A binder for this site on the acylphosphatase from the Parcubacteria group must cover exposed hydrophobic side chains without stranding the charged groups around them. Two loops present phenylalanines and a leucine, and these are bordered by aspartate, lysine and arginine, which are costly to remove from water unless they find a polar partner. Here a nanobody (VHH) is fitted to that surface one mutation at a time. All structures and binding outcomes below come from computation, not experiment.

Target sequence: MEIEEVRCIVSGKVQGVFYRDFVVKHARHLALAGYVRNAPDFKVEVVAQGYRDKLEKLVEHLRKGPFLARVSKVDVEWQEPSEKLGSFVVVF

Starting nanobody sequence: EVQLVESGGGLVQPGGSLRLSCAASGRTFSDLSLAWYRQAPGKGRELVAGIDTTGFTAYADSVKGRFTISRDNAKNTLYLQMNSLRPEDTAVYYCVAVLKTPGGPYSPLYDNEIYWGQGTLVTVSS

In silico complex, binder last:
Amino acid sequence: MEIEEVRCIVSGKVQGVFYRDFVVKHARHLALAGYVRNAPDFKVEVVAQGYRDKLEKLVEHLRKGPFLARVSKVDVEWQEPSEKLGSFVVVF
Amino acid sequence: EVQLVESGGGLVQPGGSLRLSCAASGRTFSDLSLAWYRQAPGKGRELVAGIDTTGFTAYADSVKGRFTISRDNAKNTLYLQMNSLRPEDTAVYYCVAVLKTPGGPYSPLYDNEIYWGQGTLVTVSS
Repeated sequence: MEIEEVRCIVSGKVQGVFYRDFVVKHARHLALAGYVRNAPDFKVEVVAQGYRDKLEKLVEHLRKGPFLARVSKVDVEWQEPSEKLGSFVVVF
Repeated sequence: EVQLVESGGGLVQPGGSLRLSCAASGRTFSDLSLAWYRQAPGKGRELVAGIDTTGFTAYADSVKGRFTISRDNAKNTLYLQMNSLRPEDTAVYYCVAVLKTPGGPYSPLYDNEIYWGQGTLVTVSS
């Protein structure tokens, strides 16, 4: 199995609802590397690296979101890792 | 339908501690995700802390390290332990319960049913 990378852009009511804390929790539980940040237009960006089955589970969590979030869309882009990312963190 | 009743508010000196409680009824408590909001005089309400059905917690930066959210599913009760209180923590504190459901064809992927308590006043003053 190879390390893959996914980039997700999350739209909806997703800032100010502990979304980034939620993503870090699940990504770390899944042993994924990468980061989450608030993105322009009130969106959230997630970049994660790991095995495909774990990345797919993370994407499922992103579609649900934390309990105060109202996720309207998750744009998912699979891509080749260009550099190895470290432990999953919030980036500002 | 969910009924939420807060208690434990009061007057406390800076540096003091207070524990808020929120009793819930009307639904299986373990199915609810829970939060505390607060509203200071003349300001909008703000999210203080949350705890989901799995026990995962998150906090606003302004209260991290000082406040602890917890739940006791056997007693249908949500708590907020507030330590090292500051005058800027003065607010009405609201208990909030959320049930997350799949959205319909004209709504987000998931919808929330949100229930609010009546609030309990916390005053931090000399």

Residues are numbered sequentially along each chain, not by an antibody scheme. In the starting model, target F67 is surrounded by binder S33 and A35 from CDR1, D52 from CDR2, and V98 and K100 from CDR3. The binder's framework residues Y37 and L47 meet target L68, and L47 also reaches target F18. In CDR2, F56 lies against the target helix carrying D21, F22 and K25, while A58 touches target F18 and D21. CDR3 runs along the target segment from R63 to V71, making hydrogen bonds to its backbone and a salt bridge from binder D111 to target R70. Each design is compared with the baseline, meaning the best design so far, and every mutation is in the binder.

The first design carries F56P in CDR2, and it ranks far worse than the starting nanobody. The phenylalanine rests on target D21, F22 and K25, whereas the proline variant cannot be placed on the target with confidence. Proline removes the aromatic face and restricts the backbone, and either change could be responsible.

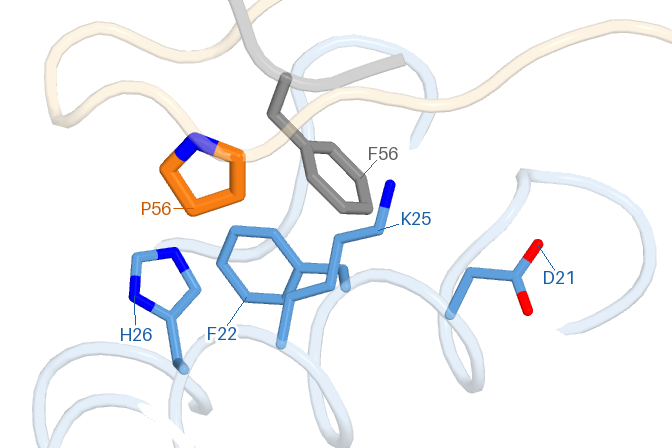
F56P is shown beside target D21, F22, K25 and H26, with the old side chain in gray, the new one in orange and the target's residues in blue. Each close-up shows one of several predicted models, with close polar atoms joined by dashes; the text goes by what most predictions agree on, which may be fewer bonds.

With Y59N, also in CDR2, predicted binding is essentially unchanged. Tyrosine and asparagine both only graze target F18, so the ring appears to contribute little directly to the interface. The starting nanobody remains the baseline.

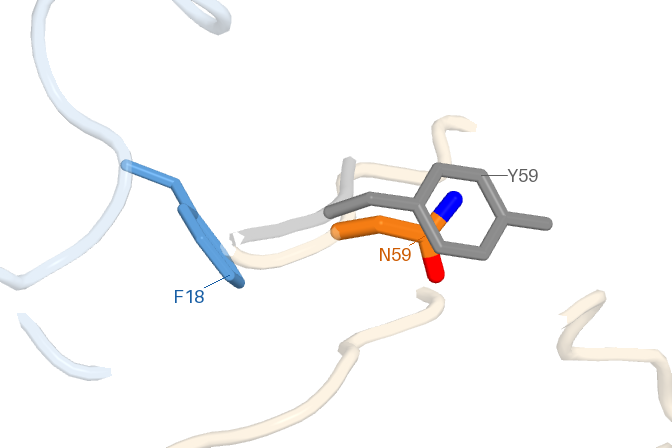
Y59N is shown with target F18.

D52N in CDR2 gives a large predicted loss. The aspartate lies against target F67, and with asparagine no reliable complex emerges. The two side chains are nearly the same size, which suggests that the charge or the hydrogen-bonding pattern of the carboxylate matters. Contact with a phenyl ring does not by itself explain that preference.

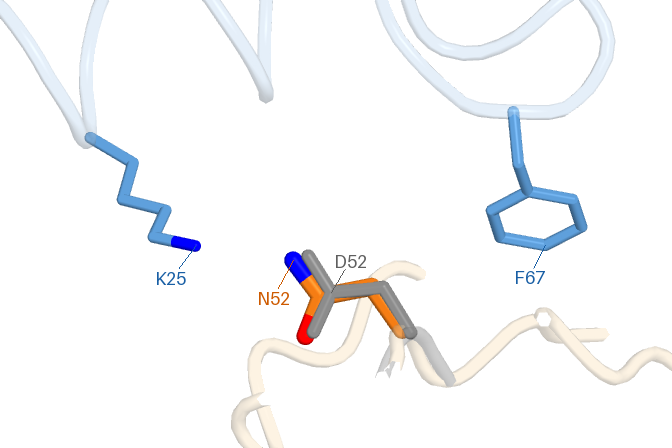
D52N is laid onto the earlier design's pose, with target K25 and F67.

The design with S33N in CDR1 is predicted to bind better. Asparagine contacts target F67 as serine does, while binder F56 loses its contact with target F22 and binder P108 loses its contact with target R70. The somewhat larger polar side chain may fit the space beside the ring more closely, although the contacts alone do not account for the gain. S33N is carried forward as the new baseline.

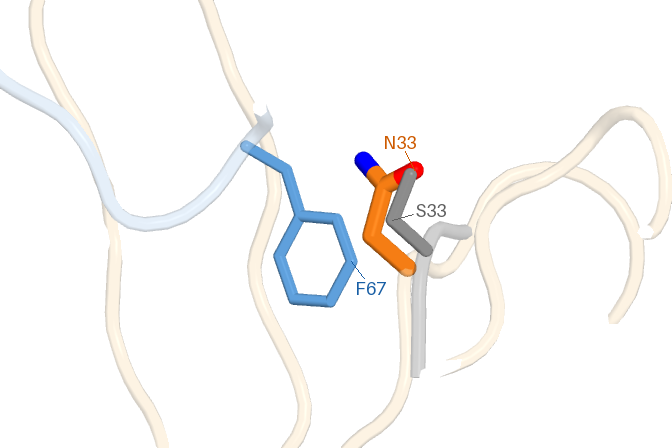
S33N is shown with target F67.

On this baseline, Y59W in CDR2 ranks worse. The tyrosine brushes target F18 and D21, and the tryptophan keeps only a marginal contact with F18. The larger ring gains no real packing, so it may simply be bulk that the binder has to accommodate.

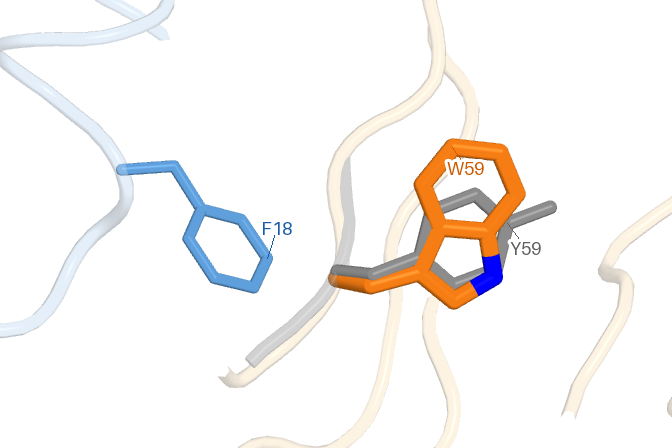
Y59W is shown with target F18.

L109G in CDR3 reduces predicted binding. The leucine sits against target R63, and its main chain forms a hydrogen bond with that of target V71. Glycine holds no persistent contact with the target, and binder A58 also parts from target D21. Glycine can in principle make the same backbone bond, so the leucine side chain probably helps to hold this stretch of loop in position.

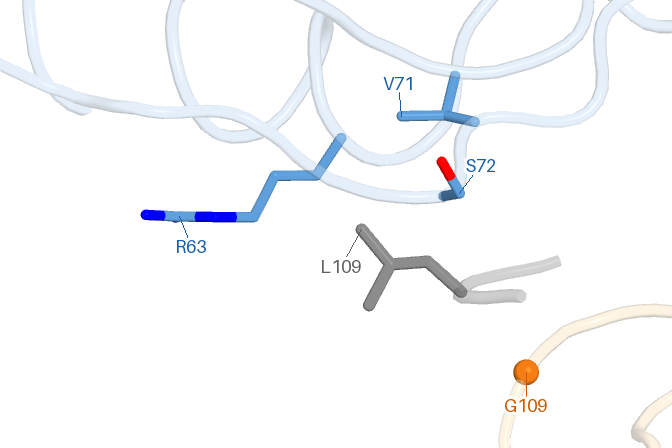
L109G is shown with target R63, V71 and S72.

N33L in CDR1 is predicted to bind far worse. The asparagine touches target F67, but the leucine variant has no well-defined binding mode. Leucine might seem a natural partner for phenylalanine, yet both serine and asparagine do better here. The position seems to need polarity, or a shape less bulky than leucine's forked end.

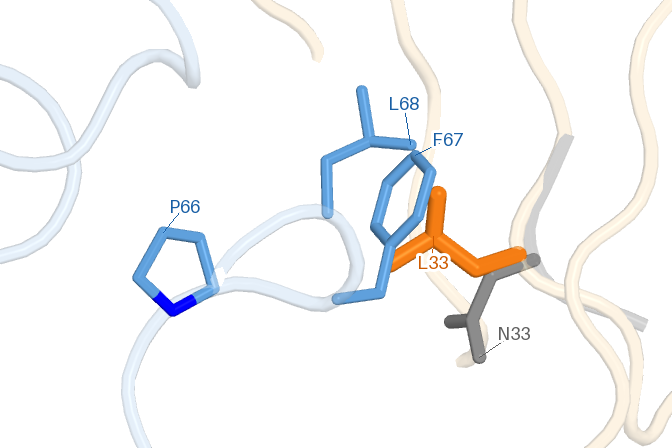
N33L is laid onto the earlier design's pose, with target P66, F67 and L68.

The next design places L109Q in CDR3 and ranks worse. Glutamine keeps neither the leucine's contact with target R63 nor its backbone hydrogen bond to target V71. Elsewhere, binder F56 regains target F22, while binder Y37 loses target L68. Together with the glycine result, this suggests that side-chain length is not enough and that leucine's nonpolar shape helps to seat the loop.

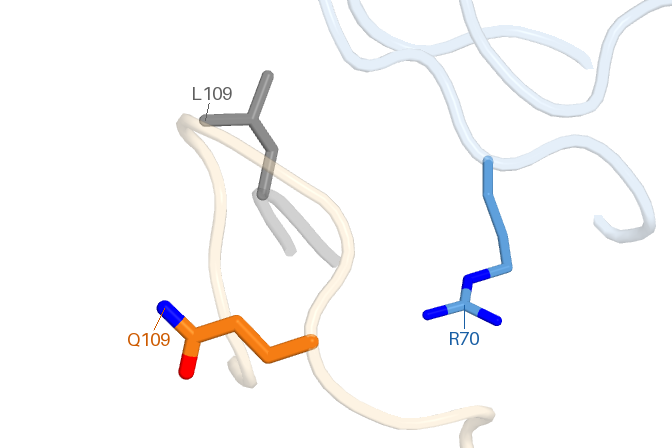
L109Q is shown with target R70, the old binder being laid onto the new pose.

For G50P in CDR2, the outcome is a predicted loss. Glycine scarcely reaches target F18 and F67, whereas proline presses against both, and binder F56 recovers target F22. However, binder A35 leaves target F67, binder Y110 leaves target K64, and binder N112 loses its hydrogen bond to the backbone of target F67. Proline has a constrained backbone and no amide hydrogen, so it may distort the local structure enough to outweigh the added packing.

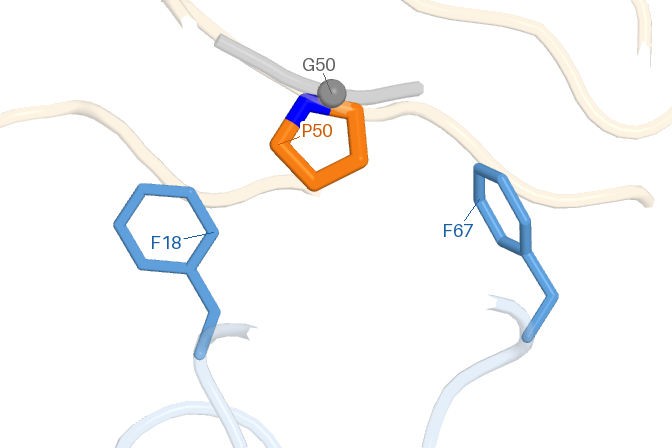
G50P is shown with target F18 and F67.

Under F56Y in CDR2, predicted binding is reduced. In the current baseline the phenylalanine leans on target K25. Tyrosine preserves that contact and adds a hydrogen bond to the backbone of target D21. One reading is that the new bond does not repay the cost of taking the hydroxyl out of water, so an extra hydrogen bond need not improve a design.

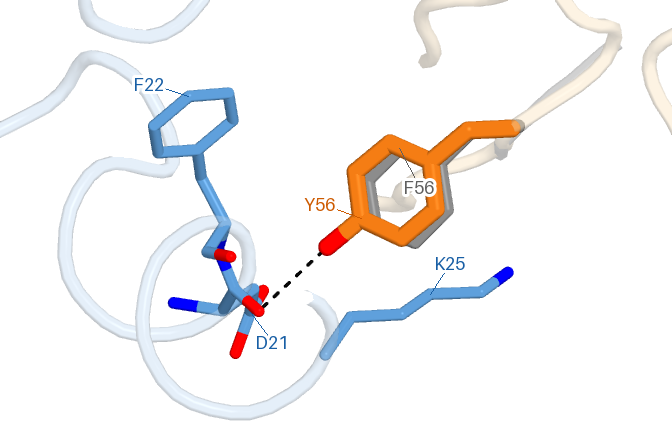
F56Y is shown with target D21, F22 and K25.

L34D in CDR1 ranks worse. Both residues make only glancing contact with target F67, so the interface offers no explanation. This position usually points into the core of a nanobody, where a carboxylate could unsettle the strand that carries binder N33 and A35.

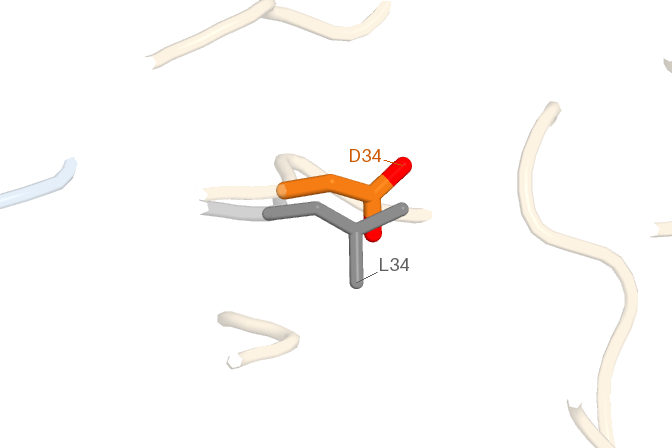
L34D is shown alone, with no target residue close enough to be drawn.

F56K in CDR2 brings a large predicted loss. The phenylalanine lies along target K25, and with lysine the model no longer settles on a trustworthy complex. The mutation removes a flat surface and would put a positive charge near the target's own lysine, and both effects plausibly count against it.

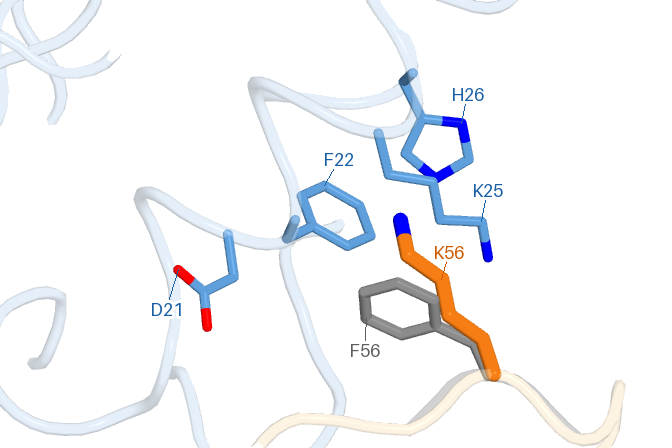
F56K is laid onto the earlier design's pose, with target D21, F22, K25 and H26.

The design with A35G in CDR1 ranks far worse. The alanine methyl group meets target F67, which glycine hardly touches, and binder A58 also loses target D21. The methyl probably forms part of a close-fitting wall around the ring, and glycine may additionally loosen the strand.

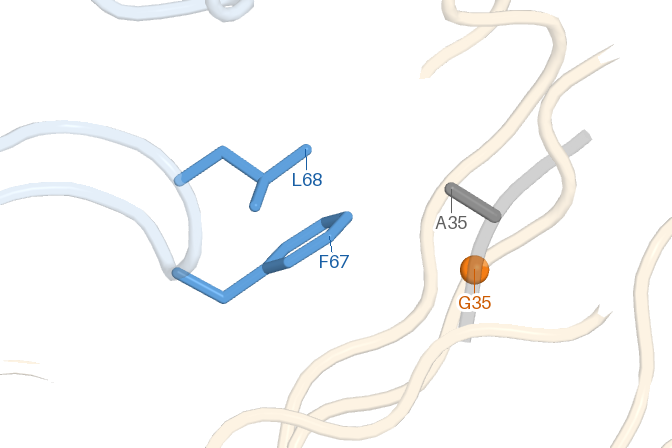
A35G is shown with target F67 and L68.

V98I in CDR3 is predicted to bind much worse. Valine contacts target F67, and isoleucine reaches both F67 and L68, while binder L47 loses a contact with target V17. The extra carbon may overfill an already snug space and shift the partners. Read alongside A35G, the result suggests that this side of the pocket tolerates little change in volume in either direction.

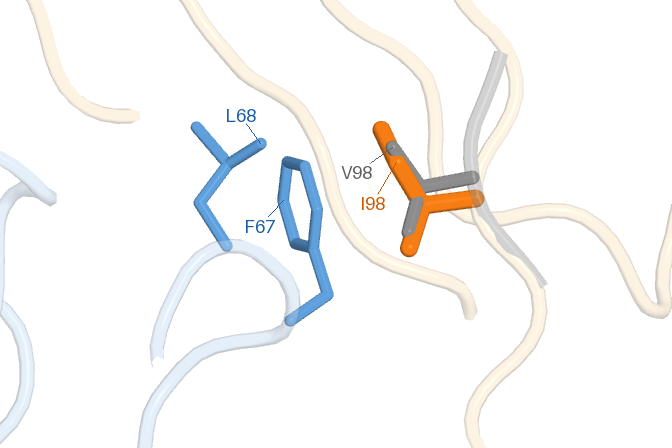
V98I is shown with target F67 and L68.

A58M in CDR2 yields a predicted loss. Alanine sits against target F18 and D21. Methionine keeps F18 but exchanges D21 for target F67, and binder P108 regains target R70. The long, flexible side chain may prevent the close approach to the target helix that alanine allows. The baseline still carries S33N alone.

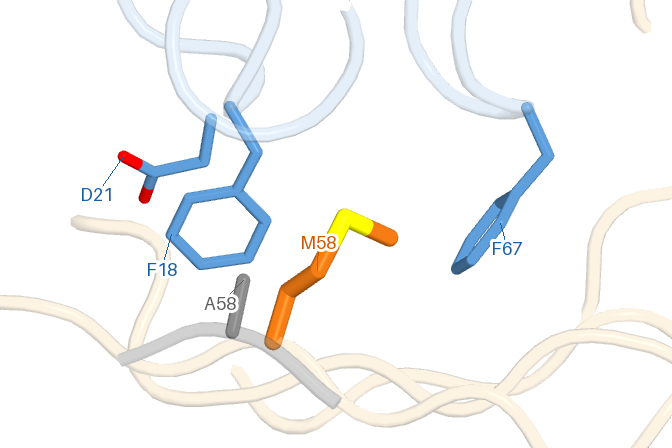
A58M is shown with target F18, D21 and F67.

With F56W in CDR2, predicted binding is improved. Where the baseline phenylalanine engages only target K25, tryptophan spreads over target D21, F22 and K25. The broad indole probably covers more of the helix, retaining the aromatic face that proline and lysine lack without adding tyrosine's hydroxyl. The baseline becomes S33N/F56W.

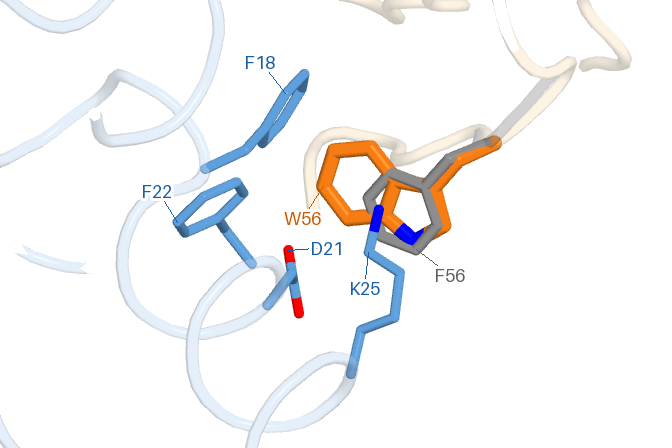
F56W is shown with target F18, D21, F22 and K25.

Y59W in CDR2, now made on S33N/F56W, ranks worse. Neither tyrosine nor tryptophan does more than skim target F18, so the contacts do not reveal the cause. The same outcome on two baselines suggests that the indole suits this position poorly whether binder residue 56 is phenylalanine or tryptophan.

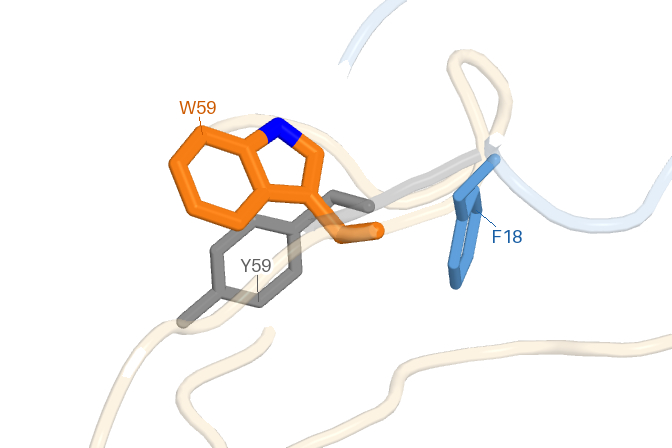
Y59W is shown beside target F18.

G50I in CDR2 gives a predicted gain. Isoleucine settles against target F18 and F67, which glycine only just approaches, and binder A60 also comes into contact with target F18. In exchange, binder A35 loses target F67, and binder K100 loses both its packing against target K64 and its hydrogen bond to that residue's backbone. Isoleucine appears to fill a hydrophobic gap between the two rings. Proline reaches the same rings but ranks worse, so the benefit probably depends on filling the gap without constraining the backbone. G50I is kept.

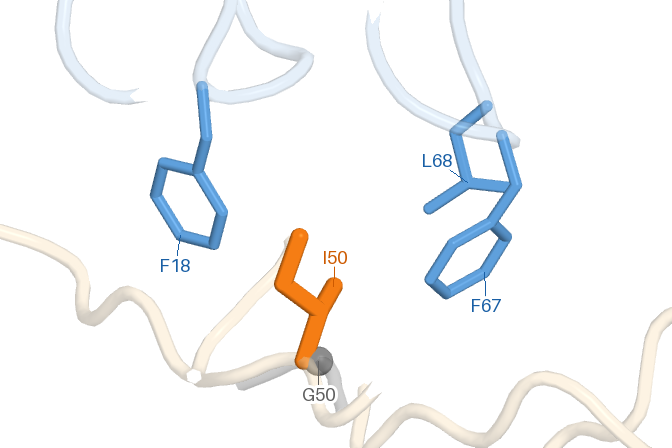
G50I is shown with target F18, F67 and L68.

The best design overall is S33N/G50I/F56W, which ranks far better than the starting nanobody and has a confidently predicted interface.

Final nanobody sequence: EVQLVESGGGLVQPGGSLRLSCAASGRTFSDLNLAWYRQAPGKGRELVAIIDTTGWTAYADSVKGRFTISRDNAKNTLYLQMNSLRPEDTAVYYCVAVLKTPGGPYSPLYDNEIYWGQGTLVTVSS

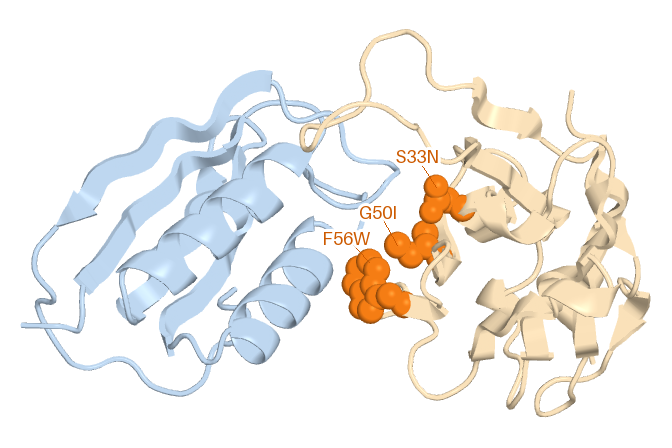
The whole final complex is shown with the target in pale blue, the binder in pale orange and the side chains that differ from the start as orange spheres.

In the final model, binder N33, I50, D52 and V98 surround target F67, and binder L47, I50, A58 and A60 cover target F18. Binder Y37 and L47 meet target L68, with L47 also reaching target V17. Binder W56 lies across target D21, F22 and K25, and the binder's own K64, a framework residue, forms a salt bridge with target D21. The CDR3 contacts differ from those at the start. Binder Y106 now rests on target R63, and binder S107 hydrogen-bonds to the backbone of target R63, K64 and V71. No design isolates the contribution of this rearrangement.

Taken together, the predictions favor a binder that closely encloses target F67 and F18 and lays a broad aromatic ring on the adjacent helix. On the binder, that means isoleucine at position 50, tryptophan at 56, asparagine at 33 and aspartate at 52, with the compact side chains of A35, A58 and V98 retained. Leucine is preferred at 34 and 109 over the replacements tried, although neither is among the final model's contacts, and position 59 accepts tyrosine or, on the starting design, asparagine. The predictions disfavor proline at 50 or 56, lysine or tyrosine at 56, leucine at 33, asparagine at 52, glycine at 35, and added bulk at 58, 59 or 98. Larger side chains appear to help only where there is room for them and their chemistry suits the neighboring surface.